# Side-chain requirements of a minibinder against a PsbP domain

The site on this PsbP C-terminal domain-containing protein from Pentapetalae mixes strand backbone, nonpolar side chains and charged groups. A binder must cover the nonpolar surface while compensating any polar group it takes away from water.

Target sequence: MKKQGKVQVVASPLIRLTNKPNTTIEDIGTPEKVVASLGPFVTGNTLDPDELLETSIEKRSDLTYYKYVLETPYALTGSHNLAKATAKGNTVVLCVVSASDKQWASSKKTLEAILDSFEV

Starting minibinder, 69 residues: GPPPIRIRLRFPGVPSIEPDPPLPPLAPDVPPDEVYARMTAEILDDGRVRVTVEQSRAVPVEVEVTRDQ

Here is the predicted structure of the unmutated complex.
Amino acid sequence: MKKQGKVQVVASPLIRLTNKPNTTIEDIGTPEKVVASLGPFVTGNTLDPDELLETSIEKRSDLTYYKYVLETPYALTGSHNLAKATAKGNTVVLCVVSASDKQWASSKKTLEAILDSFEV
Amino acid sequence: GPPPIRIRLRFPGVPSIEPDPPLPPLAPDVPPDEVYARMTAEILDDGRVRVTVEQSRAVPVEVEVTRDQ
């Protein structure tokens, strides 16, 4: 049975990113600053700034989500990672969908749809 | 206590979502500088999805995983 992609969701204490309780993700910082702090959860390694190709912001159901396109040729998760993160209460929640180059051709649309469904 | 954090995730068009063999639960004393919960899902070449969820007993996190039909 061959794997065609991976999805991870991580719920992490907000206090690791900010000393303010009940903060929105916007109050923590810019998309670039936030993903730098979350990088080990995304790829298993510290994220190189050159690996961050795109950021975007999505507002949905009273939450702001930061979205990321990462190209990470040396990452443990594979070369292709898409991430979506938000903060609610005292928790930061991160979703990452991942694939190798070989997996990406067949799995990209499915992984994008899964990530788009992610909601807190 | 605080209300649980609800996390929703949908897997479009999959034949089934299966729990992977259960991972042991996180220790009761999850370190505060680690995660409260982690879900991992592997997408298989026949379109099935295997899901593993680990969470701390100290923080109520609910992960809702469904398939689109």
């Amino acid at each position: 049975m061959k794997k065609q992609g991976k999805v991870q969701v991580v719920a992490s204490p907000l206090i690791r990113l900010t000393n303010k309780p009940n903060t929105t993700i916007e109050d923590i910082g810019t998309p670039e600053k936030v993903v730098a702090s979350l990088g080990p959860f995304v790829t298993g390694n510290t994220l190189d700034p050159d690996e961050l190709l795109e950021t975007s912001i999505e507002k949905r159901s009273d939450l702001t989500y930061y979205k990321y396109v990462l190209e990470t040729p040396y990452a443990l998760t594979g070369s292709h990672n898409l991430a979506k993160a938000t903060a609610k209460g005292n928790t930061v929640v991160l979703c990452v969908v991942s694939a190798s180059d070989k997996q990406w051709a067949s799995s990209k649309k499915t992984l994008e749809a899964i990530l788009d469904s992610f909601e807190v | 206590g605080p209300p649980p954090i609800r996390i929703r995730l949908r897997f479009p068009g999959v034949p089934s979502i299966e729990p992977d063999p259960p991972l042991p639960p996180l220790a009761p004393d999850v370190p505060p500088d680690e995660v409260y919960a982690r879900m991992t899902a592997e997408i298989l070449d026949d379109g099935r999805v295997r899901v593993t969820v680990e969470q701390s007993r100290a923080v109520p996190v609910e992960v809702e995983v469904t398939r689109d039909q």

All structures and binding effects here are computed and await experimental confirmation. Each variant is built on the incumbent, the best design so far. Residues belong to the binder unless identified as the target's.

## 1. Positions 32, 34 and 38

P32->K, E34->A and R38->D seem to hurt predicted binding. R38 in strand 3 originally hydrogen-bonds to target Q8 and rests against target V10, while the two loop residues make little or no contact. Aspartate may be too short to substitute, but the variant yields no reliable pose to check.

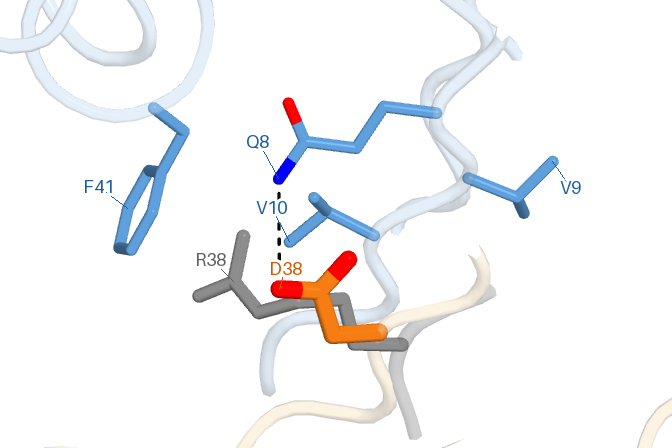
R38->D near target Q8, V10 and F41, with the old side chain gray, the new one orange and target residues blue. In every panel, a dashed line is a polar contact in that particular model; some don't hold up in repeat predictions, and the text doesn't count them.

## 2. Positions 8, 37 and 46

For R8->I, A37->Q and D46->K, the predicted outcome is a loss of affinity. In the incumbent, R8 and A37 pair backbones with target E119 and A11, respectively, and D46 touches target M1. Glutamine might crowd the paired strands, although the variant's placement is uncertain.

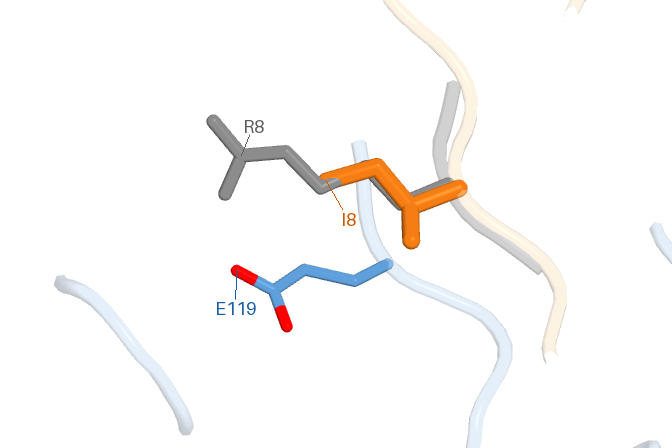
R8->I beside target E119.

## 3. Positions 34, 36 and 38

On this prediction, E34->A, Y36->Q and R38->Y would weaken binding. Y36 ordinarily lies against target A11, S12, P13 and T91. Losing that ring, or the contacts of R38, could be responsible, but no dependable complex emerges.

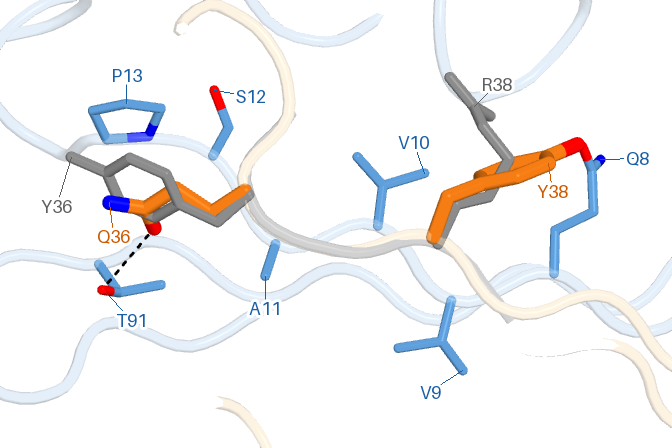
Y36->Q and R38->Y along target Q8 to P13 and T91.

## 4. Positions 8, 10 and 32

The R8->Y, R10->K and P32->M variant is expected to bind on par with the incumbent, which stays. Y8 and K10 keep the backbone hydrogen bonds to target E119 and S117, respectively, which plausibly explains the tolerance. Y8 also leans on target E119, and M32 makes no lasting contact.

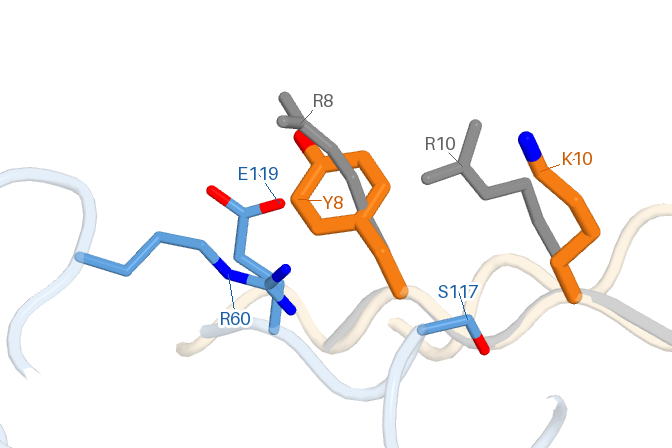
R8->Y and R10->K with target R60, S117 and E119.

## 5. Positions 8, 37 and 44

R8->M, A37->E and L44->Q appear to impair modelled binding. The variant cannot be placed with confidence. A second setback involving a larger residue at 37 suggests limited room beside target A11, though replacing the leucine against target M1 may also matter.

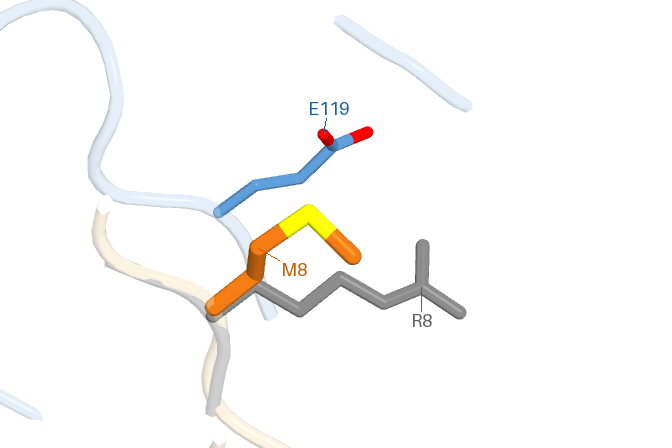
R8->M beside target E119.

## 6. Positions 35, 39 and 48

For V35->T, M39->E and R48->S, the prediction is a large loss of affinity. In the incumbent, V35 contacts target V10 and F41, and M39 covers target V7 and V9. No trustworthy pose results, but burying a carboxylate against valines would probably be costly.

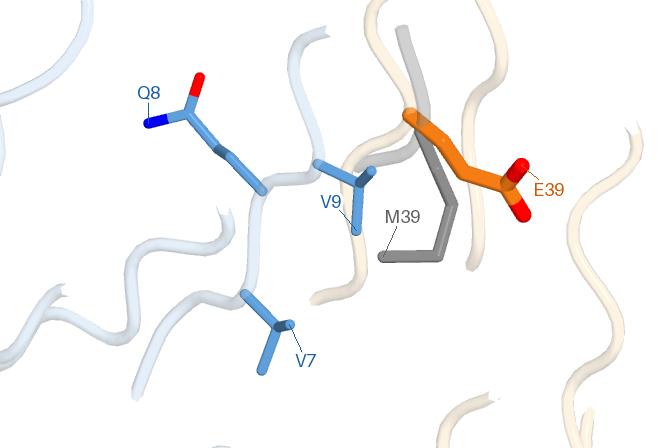
M39->E with target V7, Q8 and V9.

## 7. Positions 15, 34 and 44

As computed, P15->V, E34->R and L44->F would strengthen binding. F44 keeps leucine's contact with target M1 and adds target K3, perhaps because a flat ring suits those long side chains. V15 makes no steady contact, and R34 only grazes the target. Elsewhere, R38 gains a hydrogen bond to the target F41 backbone, and I43 reaches target V7. Credit cannot be divided, and all three mutations carry forward.

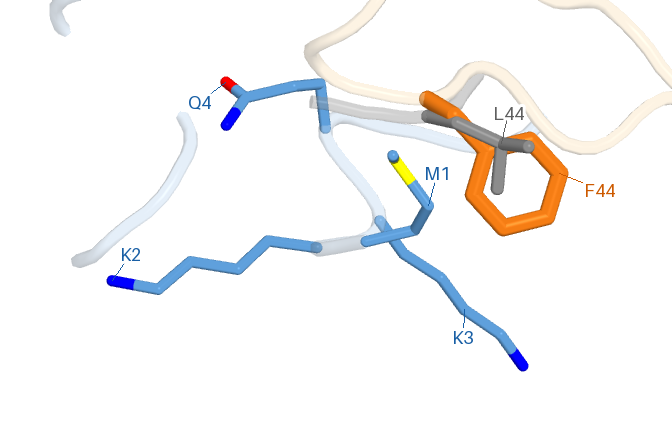
L44->F beside target M1 to Q4.

## 8. Positions 32, 33 and 44

The P32->I, D33->L and F44->W variant is expected to bind more weakly than the new incumbent. W44 adds target K2, and L33 settles against target R16 and F41. However, R38 loses both hydrogen bonds and M39 leaves target V7, suggesting that added peripheral bulk disturbs the central fit.

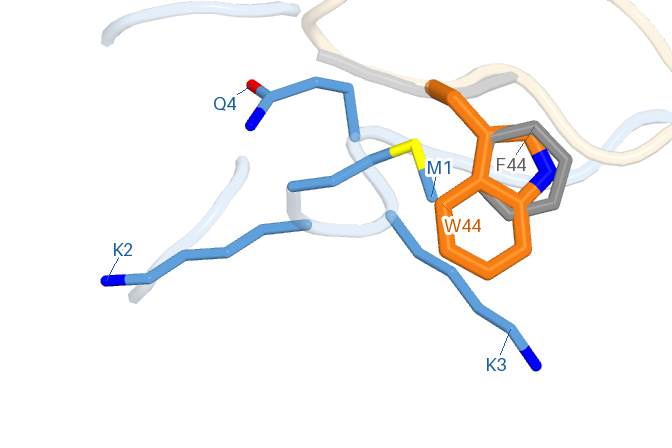
F44->W beside target M1 to Q4.

## 9. Positions 36, 38 and 44

Y36->I, R38->E and F44->H seem to reduce predicted affinity. I36 preserves backbone pairing but trades target S12 for T91. E38 retains only the bond to target Q8, H44 loses target K3, and the salt bridge from E42 to that lysine disappears. The smaller side chains may cover the target less effectively.

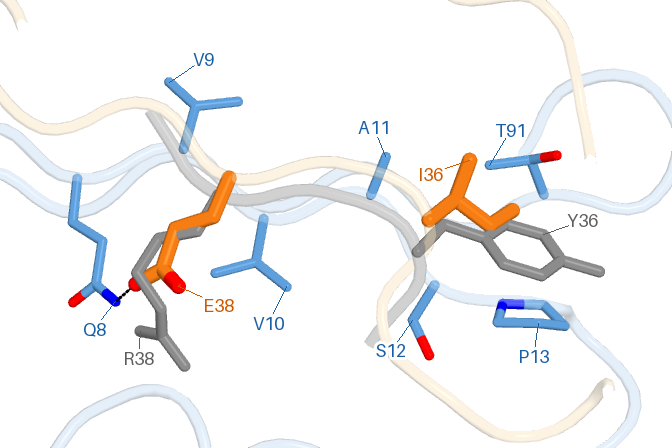
Y36->I and R38->E along target Q8 to P13 and T91.

## 10. Positions 30, 34 and 59

For V30->E, R34->D and V59->S, predicted affinity is essentially unchanged, and the incumbent stays. D34 makes backbone hydrogen bonds to target S12 and R16, which R34 merely brushes. R38 meanwhile loses its hydrogen bonds, so gains and losses may cancel.

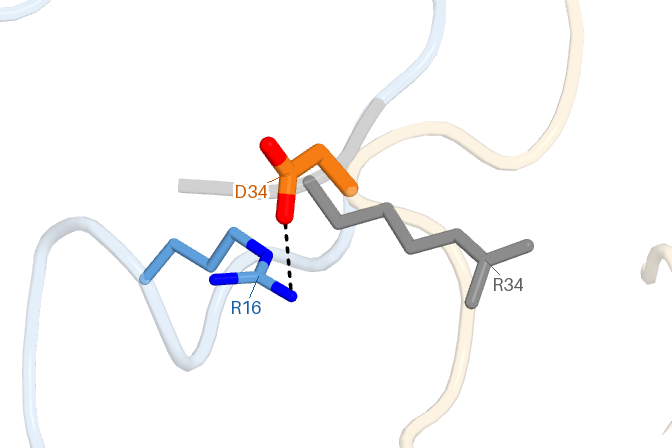
R34->D beside target R16.

## 11. Positions 6, 10 and 43

By this estimate, R6->F, R10->L and I43->Q would make binding weaker. Contacts at 6 and 10 are unchanged. Q43 loses isoleucine's packing against target G5 and V7 and its backbone bond to that glycine, suggesting that a nonpolar side chain helps seat this end of strand 3.

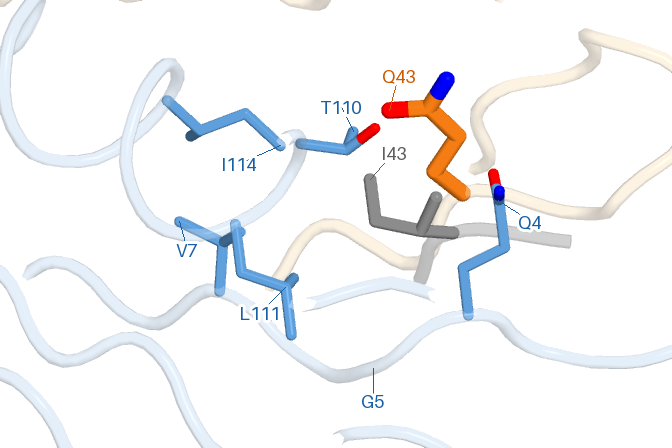
I43->Q among target Q4, G5, V7, L111 and I114.

## 12. Positions 11, 39 and 40

The F11->Y, M39->W and T40->E variant is predicted to bind less tightly than the incumbent. All three keep their partners, and E40 adds a salt bridge to target K6, so their contacts do not explain the decline. Larger rings over target V7 may displace neighbors, as P12 shifts from target I114 to A113.

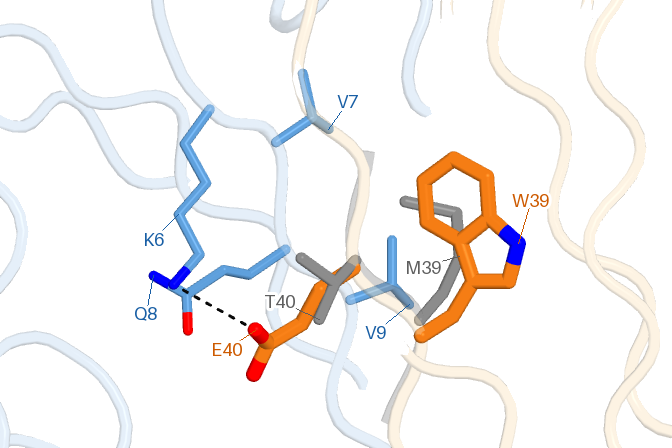
M39->W and T40->E along target K6 to V9.

## 13. Positions 7, 33 and 41

I7->V, D33->W and A41->Q appear to hurt computed binding severely. The shortened residue 7 loses target V93, while W33 meets target R16. Q41 presses against target V7, and M39 no longer packs against target V7 or V9. Disrupted hydrophobic packing is a likely cause, though no mutation is isolated.

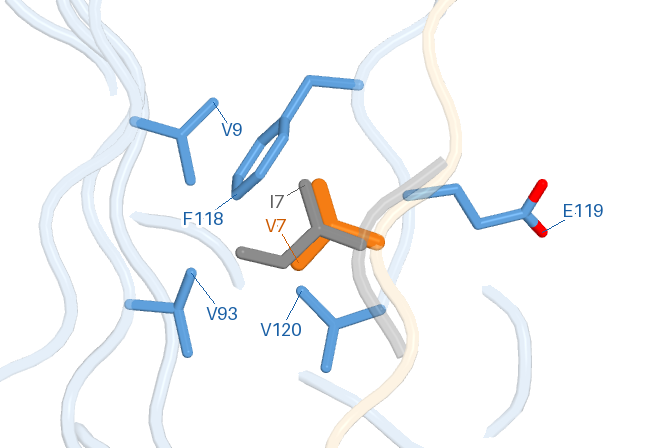
I7->V near target V9, V93 and F118.

## 14. Positions 14, 30 and 63

For V14->P, V30->A and V63->I, the predicted outcome is a gain of affinity. None of the three valines has a steady target contact, and afterward A30 and I63 only skim target R16 and V9, respectively. The benefit may be indirect: L26 gains target P13, V35 gains target S12, and R34 forms a backbone hydrogen bond to target R16, although a few other contacts lapse. All three mutations carry forward.

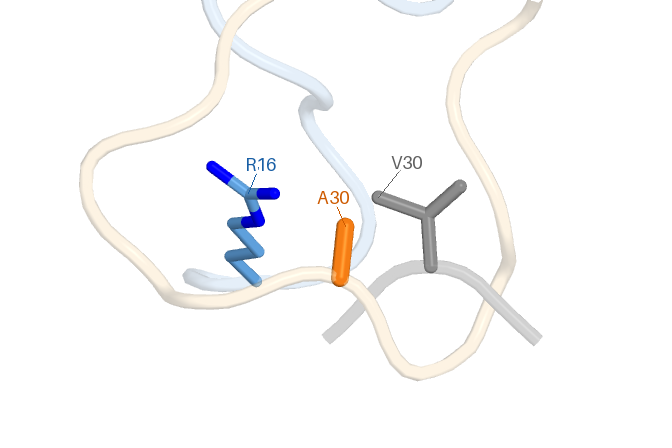
V30->A near target R16.

## 15. Positions 16, 55 and 68

On this prediction, S16->E, Q55->L and D68->N would weaken binding. None engages the target steadily before or after, so direct contacts offer no explanation. V61 loses target A11 and T91, possibly through a shift in the binder's fold.

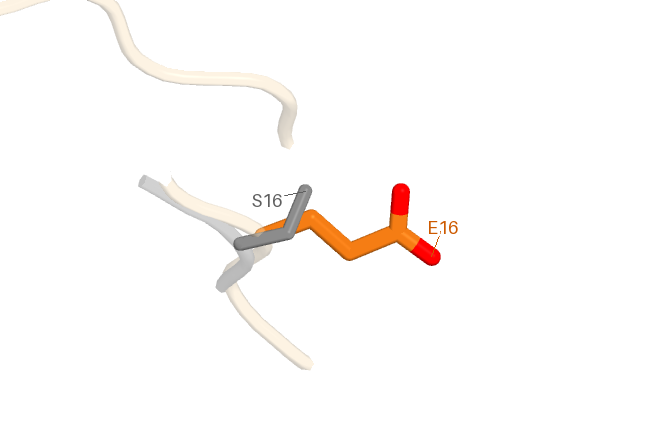
S16->E, with no target residue close enough to draw.

## 16. Positions 22, 52 and 68

The P22->K, T52->R and D68->N variant is expected to show weaker binding than the incumbent. These positions also lack steady target contacts. Elsewhere, L26 loses target P13, V35 loses target S12, and R50 approaches target K3, where like charges may repel. D68->N is shared with the previous variant but is never tested alone.

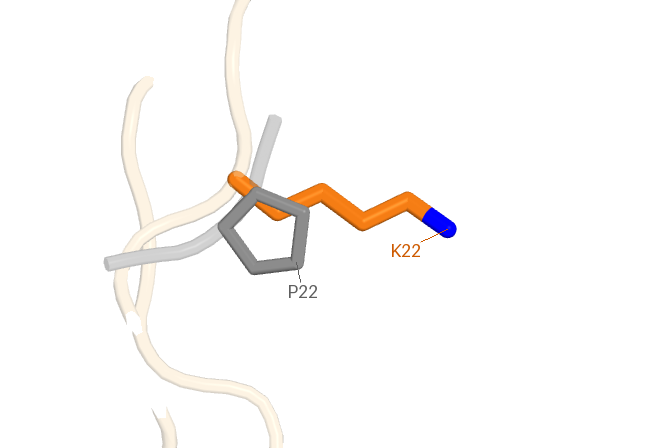
P22->K, with no target residue close enough to draw.

## The best design and what the target favors

Variant 14 is the best overall, with far better predicted binding than the start. It carries V14->P, P15->V, V30->A, E34->R, L44->F and V63->I.

Final sequence: GPPPIRIRLRFPGPVSIEPDPPLPPLAPDAPPDRVYARMTAEIFDDGRVRVTVEQSRAVPVEIEVTRDQ

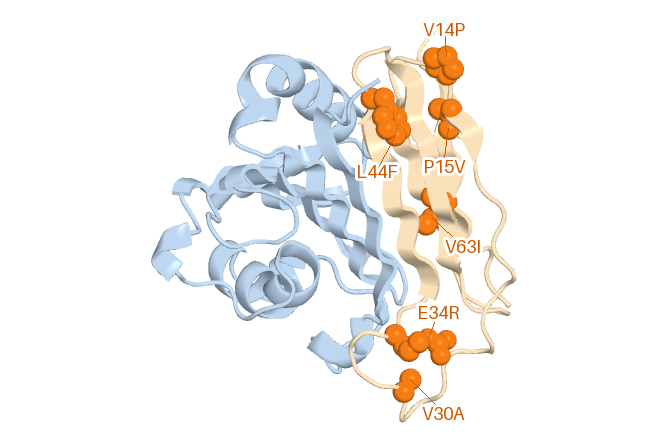
The final complex, with the target pale blue, the binder pale orange and side chains differing from the start as orange spheres.

The predictions favor backbone pairing on two fronts: binder residues 36 to 45 along target K2 to A11, and residues 8 and 10 at target E119 and S117. Hydrophobic I7, L9, F11, M39 and I43 cover the patch formed by target V7, V9, V93, I114 and F118.

They also favor tyrosine at 36, arginine at 38 over target V10, and phenylalanine at 44 against target M1 and K3, with E42 pairing with that lysine. Positions 8, 10 and 34 tolerate some variety.

Because mutations come in groups, what to avoid remains an inference: charge or extra bulk at 39, polarity at 43, a shorter side chain at 7, and enlargement of the alanines at 37 and 41. In these models, extra contacts at the rim do not make up for a disturbed hydrophobic center.